# Side-chain replacements in a minibinder against peptidyl-tRNA hydrolase

Target, peptidyl-tRNA hydrolase: MDYKQVILVREDLKLTRGKMSAQASHASVGAVLKSHKDDIKKWQDCGMKKVVLKVKDLAELYSYKQKAEDAGLVCMLIIDAGHTHLEPNTVTCLGIGPDKVEKIDKVTGGLPLVN

Starting minibinder: SINLNGETDEQFLDSVLGQIVQDFTQIALSLKEAVAPSKSPADRAELERLVQAIRNAKTVAERFAALTAFLAKRSELEWQ

The predicted pose of the binder on its target:
């Protein structure tokens, strides 16, 4: 049974690649720290796959957070403290899982990859 | 507790977090190649110093902090 982690990033913020990578890394770590050991172990055994997907804006991010929580998925919201290019306390991304691919895909399977 | 491989829960978590940091470090190093040729000697030297901080880190926490600092500098340079 395959496991993955998904990270949703706001397209409207137009984050630089460096900033996006930093926020995604914090989302990945934060979601793992909230996860049950059994799910983390299964994810590790499956190669620790991570997928970064984009959402249009904050409203869509919160909509997916609610859908993920309703599906019983671990979620970790990342809030940036307001460094150079963002307003203070800007919500930037959401870490989801790690969890079963099928369970995550029912929530996020229609979202586009970040390029 | 100890799993079947003799790992404590802390050792297990450290291994997983270490792999996450390693995966993002590989991405970060590819981003460095895309930026460095167009930047000042001082900016290139700072990027190299930050790469060395990642390589020289002794704990996962230190390496994650160093990765974060590198990506912050990289992001700053992307705005130039």
């Amino acid at each position: 049974m395959d496991y993955k982690q998904v990270i949703l990033v706001r397209e409207d913020l137009k984050l630089t690649r460096g900033k996006m990578s930093a926020q995604a890394s914090h989302a990945s770590v934060g979601a793992v720290l909230k996860s049950h050991k059994d799910d983390i172990k299964k994810w590790q055994d499956c190669g620790m796959k991570k997928v970064v997907l984009k959402v249009k804006d904050l409203a869509e991010l919160y909509s997916y957070k609610q859908k993920a929580e309703d599906a019983g998925l671990v979620c970790m919201l990342i809030i940036d403290a307001g460094h150079t290019h963002l307003e203070p306390n800007t919500v930037t991304c959401l870490g989801i899982g790690p969890d079963k691919v099928e369970k995550i895909d029912k929530v996020t399977g229609g979202l586009p990859l970040v390029n | 507790s100890i799993n079947l491989n003799g790992e404590t829960d802390e050792q297990f978590l450290d291994s997983v977090l270490g792999q996450i940091v390693q995966d993002f470090t590989q991405i970060a190093l590819s981003l460095k190649e895309a930026v460095a040729p167009s930047k000042s000697p001082a900016d290139r030297a700072e990027l190299e110093r930050l790469v060395q901080a990642i390589r020289n880190a002794k704990t996962v926490a230190e390496r994650f902090a160093a990765l974060t600092a590198f990506l912050a500098k990289r992001s700053e340079l992307e705005w130039q």

All structures and binding effects described here were computed, and none was measured.

1. Ala34Glu/Trp79Met ranked better than the starting design. On binder helix 1, Ala34 had made no lasting contact, whereas Glu34 formed a salt bridge with target Arg17, as did binder Glu78. On helix 3, Met79 gave up the tryptophan's contact with target Thr16 and its hydrogen bond to His85, lying against Thr84 and His85 instead. Charge pairing may have driven the gain, although the replacements were not tested separately. This variant became the parent, the best design so far and the basis for further replacements.

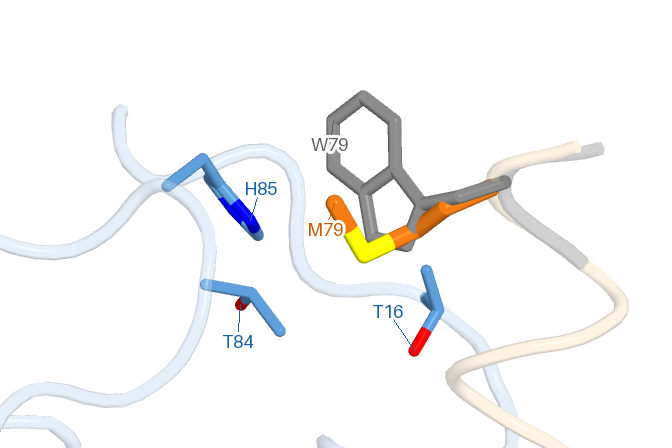
Trp79Met near target Thr16, Thr84 and His85, with the old side chain gray, the new one orange and target residues blue. In every panel, a dashed line is a polar contact in that particular model; the text counts only contacts that most of the models share.

2. Val16Met was strongly disfavored by the calculation. In the parent, Val16 on helix 1 rested against target Ile40. The variant could not be placed reliably on the target, so it was only an inference that the longer methionine lacked room.

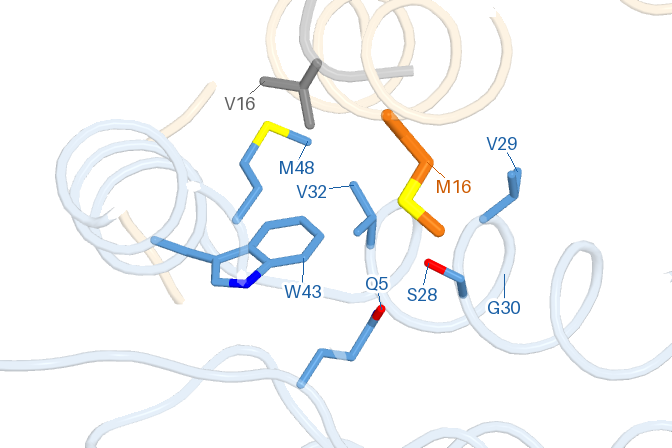
Val16Met, laid onto the parent's pose, near target Val32, Trp43 and Met48.

3. Val16Phe/Glu34Tyr/Leu71Tyr/Met79Asn ranked far worse than the parent, and no dependable complex emerged. The set enlarged binder position 16, removed an acid paired with target Arg17, and put a phenol where helix 3 had met target Gly18, Ser21 and Ala22. Any of the replacements could have contributed.

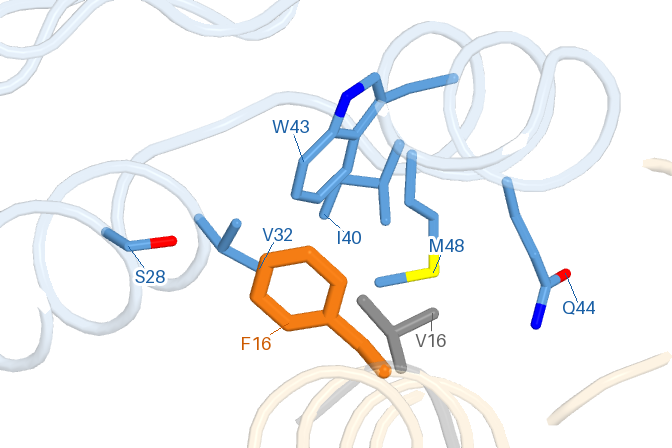
Val16Phe, superposed on the parent's pose, near target Ile40, Trp43 and Gln44.

4. Val16Leu made the design much less likely to bind, by the model, and left its position uncertain. Leucine is hydrophobic like valine but one carbon larger and differently branched. Together with the methionine result, this suggested that the space beside target Ile40 suited a compact side chain.

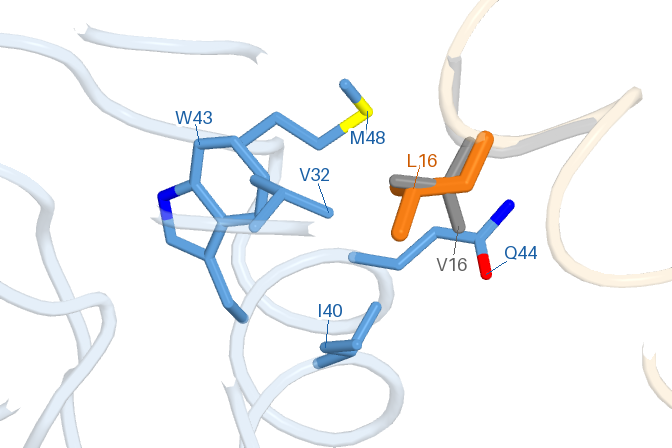
Val16Leu among target Val32, Ile40 and Trp43.

5. Phe12Tyr/Leu13Ala was predicted to destabilize the complex severely. On the parent's helix 1, Phe12 lay against target Ile40 and Lys41, and Leu13 against target Leu33. Burying a hydroxyl or losing the leucine's hydrophobic surface could each have been costly, but there was no trustworthy structure to consult.

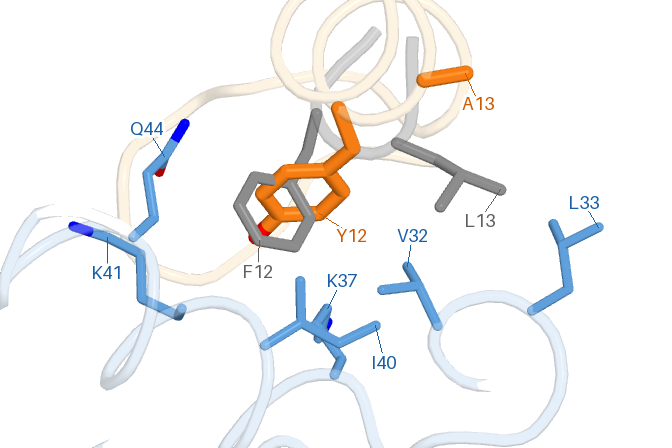
Phe12Tyr/Leu13Ala, laid onto the parent's pose, near target Leu33, Ile40 and Lys41.

6. Asp9Ile/Ile20Glu/Phe24Glu/Leu71Phe ranked far below the parent, with no well-defined binding mode. Binder Ile20 had nestled among target Ser28, Val29, Val32, Trp43 and Lys50, while Phe24, a helical turn away, covered target Ala24, Ser25, Ser28 and Lys50. Carboxylates there probably paid heavily for shedding water. The set also removed binder Asp9, the salt-bridge partner of target Lys37.

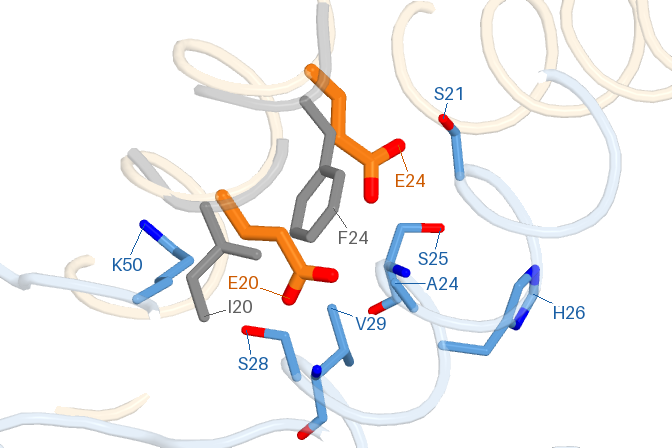
Ile20Glu/Phe24Glu, overlaid on the parent's pose, near target Ser25, Ser28, Val29 and Lys50.

7. Ile20Glu alone was predicted to diminish binding sharply. This replacement from the previous round was enough to leave the model without a credible complex. Although target Lys50 was nearby, its charge apparently could not compensate for placing an acid against Val29, Val32 and Trp43.

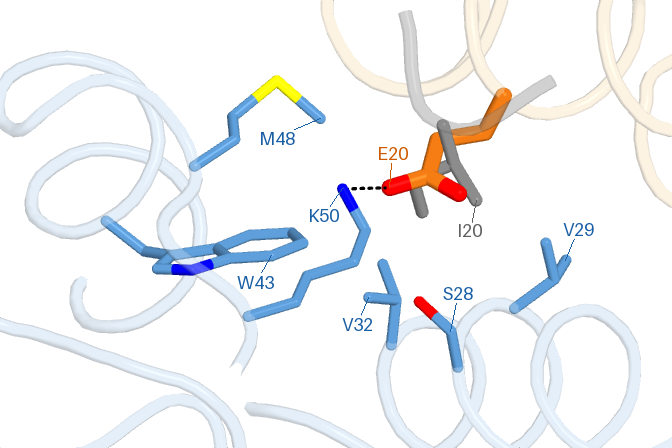
Ile20Glu among target Val29, Val32, Trp43 and Lys50.

8. Leu17Met/Leu71Val was heavily disfavored by the calculation. Binder Leu17 had contacted target Val29 and Val32, and binder Leu71 the helical surface around target Gly18. Valine has a shorter reach and lower helix propensity than leucine, and methionine is more flexible. With the variant's placement unresolved, either explanation remained possible.

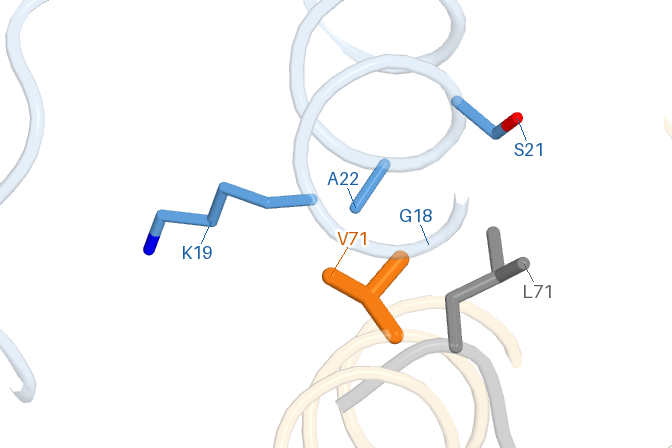
Leu71Val, laid onto the parent's pose, near target Gly18, Ser21 and Ala22.

9. Leu71Phe was predicted to boost binding, and the variant became the parent. The ring met the same target residues as the leucine, Gly18, Ser21 and Ala22, so no new partner explained the gain. These small residues may have offered a shallow surface that an aromatic ring covered more fully. The result also made Leu71Phe an unlikely cause of the loss in round 6.

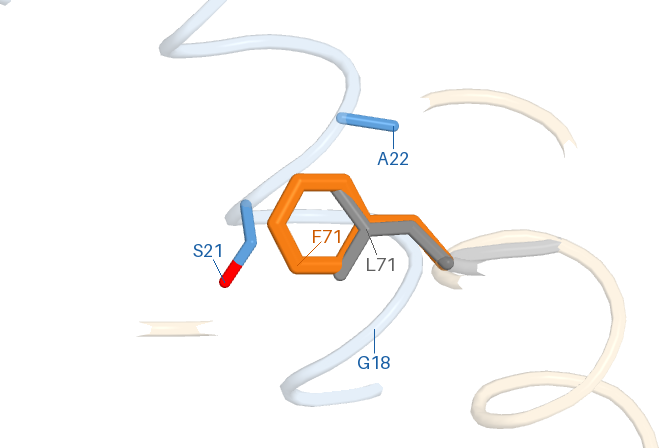
Leu71Phe beside target Gly18, Ser21 and Ala22.

10. Asp9Asn/Phe24Tyr/Ile27Thr/Glu78Asp ranked far worse and gave no reliable structure of the complex. The set neutralized the partner of target Lys37, added a hydroxyl to the ring lying on target Ala24 and Ser25, and altered a glancing contact with target Ser21. It also shortened the acid that had hydrogen-bonded to the target backbone at Arg17 and Gly18. The individual costs could not be separated.

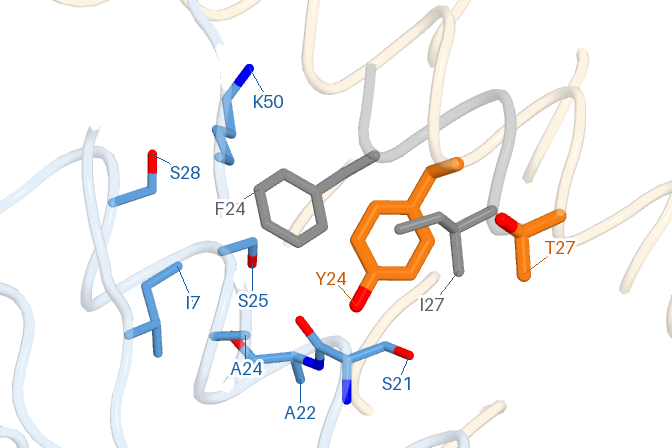
Phe24Tyr/Ile27Thr, superposed on the parent's pose, near target Ser21, Ala24 and Ser25.

11. Gln19Arg/Ser30Ala/Phe71Leu/Arg74Ile was favored by the calculation, and all four replacements were carried forward. Binder Arg19 kept the glutamine's contact with target Met48 and added a hydrogen bond to the backbone of Gly47. Binder Ile74 only grazed target Gly18, but the replacement removed a positive charge close to target Arg17. Position 30 had no persistent contact before or after, and the restored Leu71 kept the same partners. The new hydrogen bond and relief of repulsion plausibly outweighed giving up the phenylalanine, though neither was tested alone.

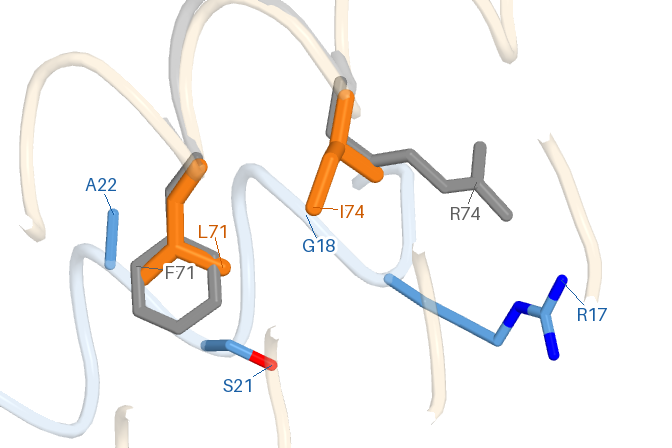
Phe71Leu/Arg74Ile near target Arg17, Gly18, Ser21 and Ala22.

12. Phe24Thr/Glu78Thr was predicted to destabilize the complex greatly. Binder Phe24 had spanned target Ala24, Ser25 and Lys50, whereas threonine reached only Ser25. Binder Thr78 still touched target Thr16 but lost the backbone hydrogen bonds and the salt bridge to Arg17. Binder Ile20 also lost contact with target Lys50, and binder Ser75 with target Gly18, suggesting that both helices sat more loosely.

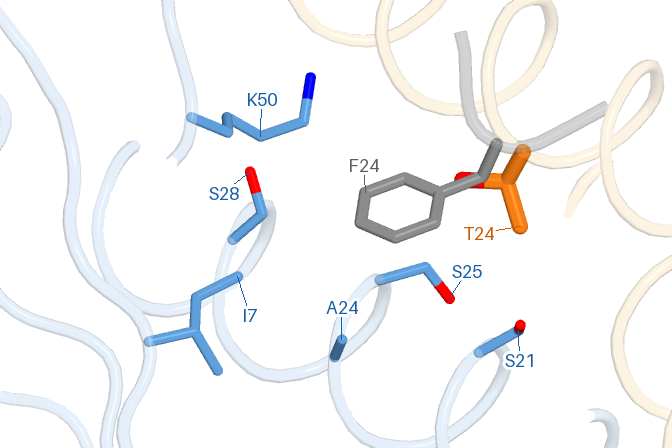
Phe24Thr near target Ala24, Ser25 and Lys50.

13. Ser1His/Ile20Asp left the design far less likely to bind, by the model. The N-terminal histidine merely brushed target Lys37. Asp20 traded the isoleucine's hydrophobic contacts for a salt bridge with target Lys50, while binder Asp23 lost its own bridge to that lysine. The binder shifted, and its Arg19 no longer bonded to target Gly47. As in round 7, an acid seemed a poor match for this largely nonpolar site.

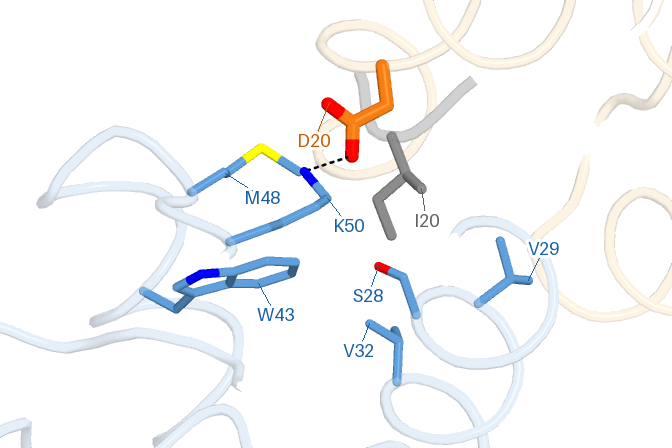
Ile20Asp among target Val29, Val32, Trp43 and Lys50.

14. Glu78Met ranked about level with the parent and was not kept. Methionine stayed against target Thr16 and Arg17 without the glutamate's hydrogen bonds or salt bridge. Those polar interactions therefore appeared dispensable, at least when a long side chain preserved the packing.

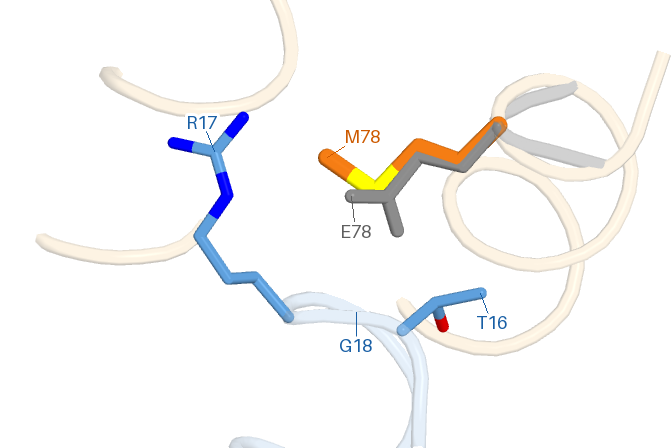
Glu78Met beside target Thr16, Arg17 and Gly18.

15. Phe12Tyr/Val16Gln/Ile20Trp/Glu78Asn was predicted to diminish binding drastically, and the model found no convincing arrangement. The set added polarity at two binder positions facing target Ile40, put a bulky indole where isoleucine had fitted beside target Trp43, and shortened side chain 78. Crowding and buried polar groups along helix 1 were plausible causes.

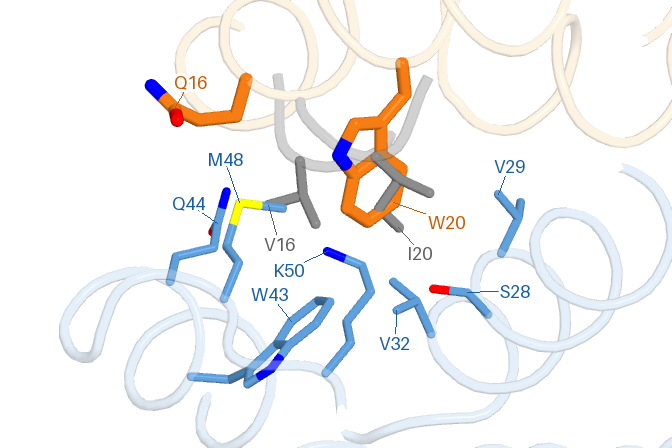
Val16Gln/Ile20Trp near target Val32, Trp43, Gln44 and Met48.

16. Asp9Glu left predicted binding essentially unchanged, so the parent was retained. Early in helix 1, the aspartate's salt bridge with target Lys37 gave way to simple packing of the glutamate on that lysine. This ion pair may have contributed little, or the packing made up for it.

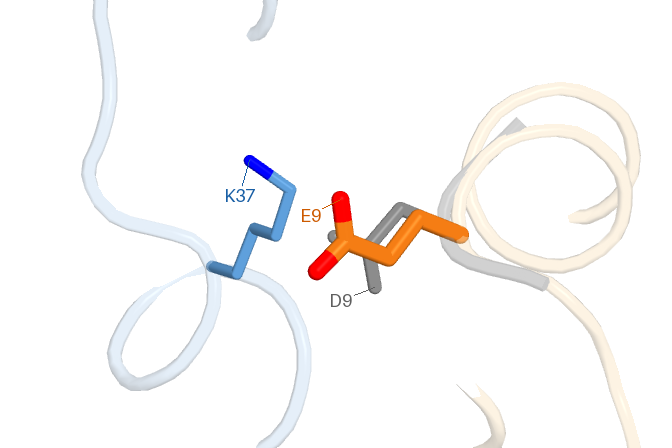
Asp9Glu beside target Lys37.

17. Ser15Phe/Met79Ile was neither favored nor disfavored by the calculation, and was not adopted. Binder position 15 only skimmed target Gln44 with either side chain. Met79 had by then settled against target Thr16, whereas Ile79 made only light contact with Thr16 and His85. Both binder positions seemed peripheral.

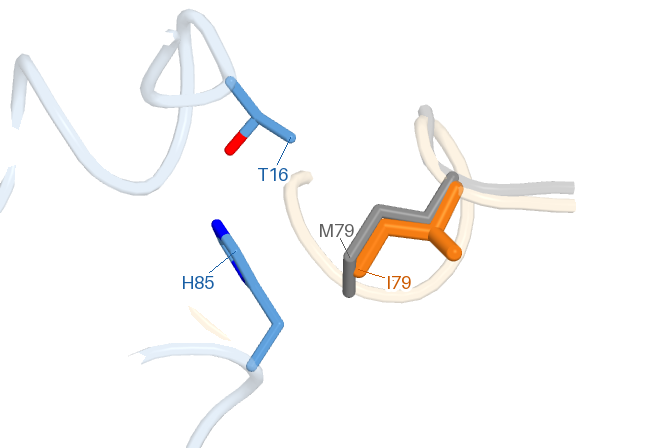
Met79Ile near target Thr16 and His85.

The best design overall came from round 11. It carried Gln19Arg/Ser30Ala/Ala34Glu/Arg74Ile/Trp79Met, ranked far better than the start, and had a confidently predicted interface.

Final sequence: SINLNGETDEQFLDSVLGRIVQDFTQIALALKEEVAPSKSPADRAELERLVQAIRNAKTVAERFAALTAFLAKISELEMQ

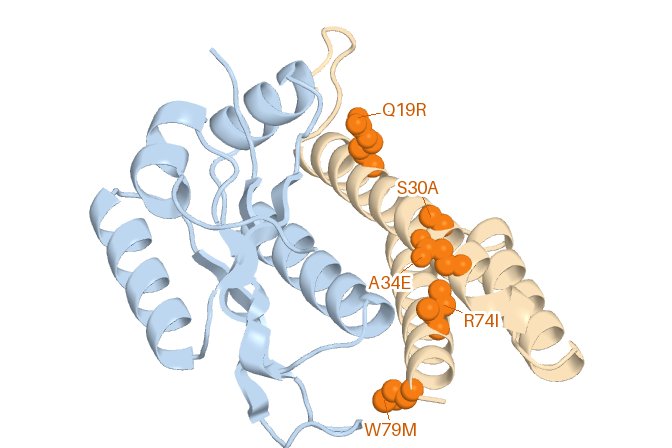
The final complex, with the target pale blue, the binder pale orange and side chains that differ from the start as orange spheres.

Against this target, the predictions favored a closely fitted hydrophobic face on binder helix 1: a compact valine at 16 against target Ile40, and isoleucine at 20 against target Val29, Val32 and Trp43. Binder Phe12, Leu13, Leu17 and Phe24 completed that face and appeared worth keeping, although they were replaced only in combinations. On helix 3, position 71 suited leucine or, in the direct comparison, preferably phenylalanine, and position 78 accepted a long side chain, either glutamate or methionine. Binder Phe64 and Thr68 met target His26 but were never varied.

Around this core, the favored design placed acids near target Arg17, Lys37 and Lys50, and an arginine within reach of the target backbone at Gly47. The predictions argued most clearly against larger side chains at binder position 16 and acids at 20. More tentatively, they argued against small or polar residues at 24 and a positive charge facing target Arg17.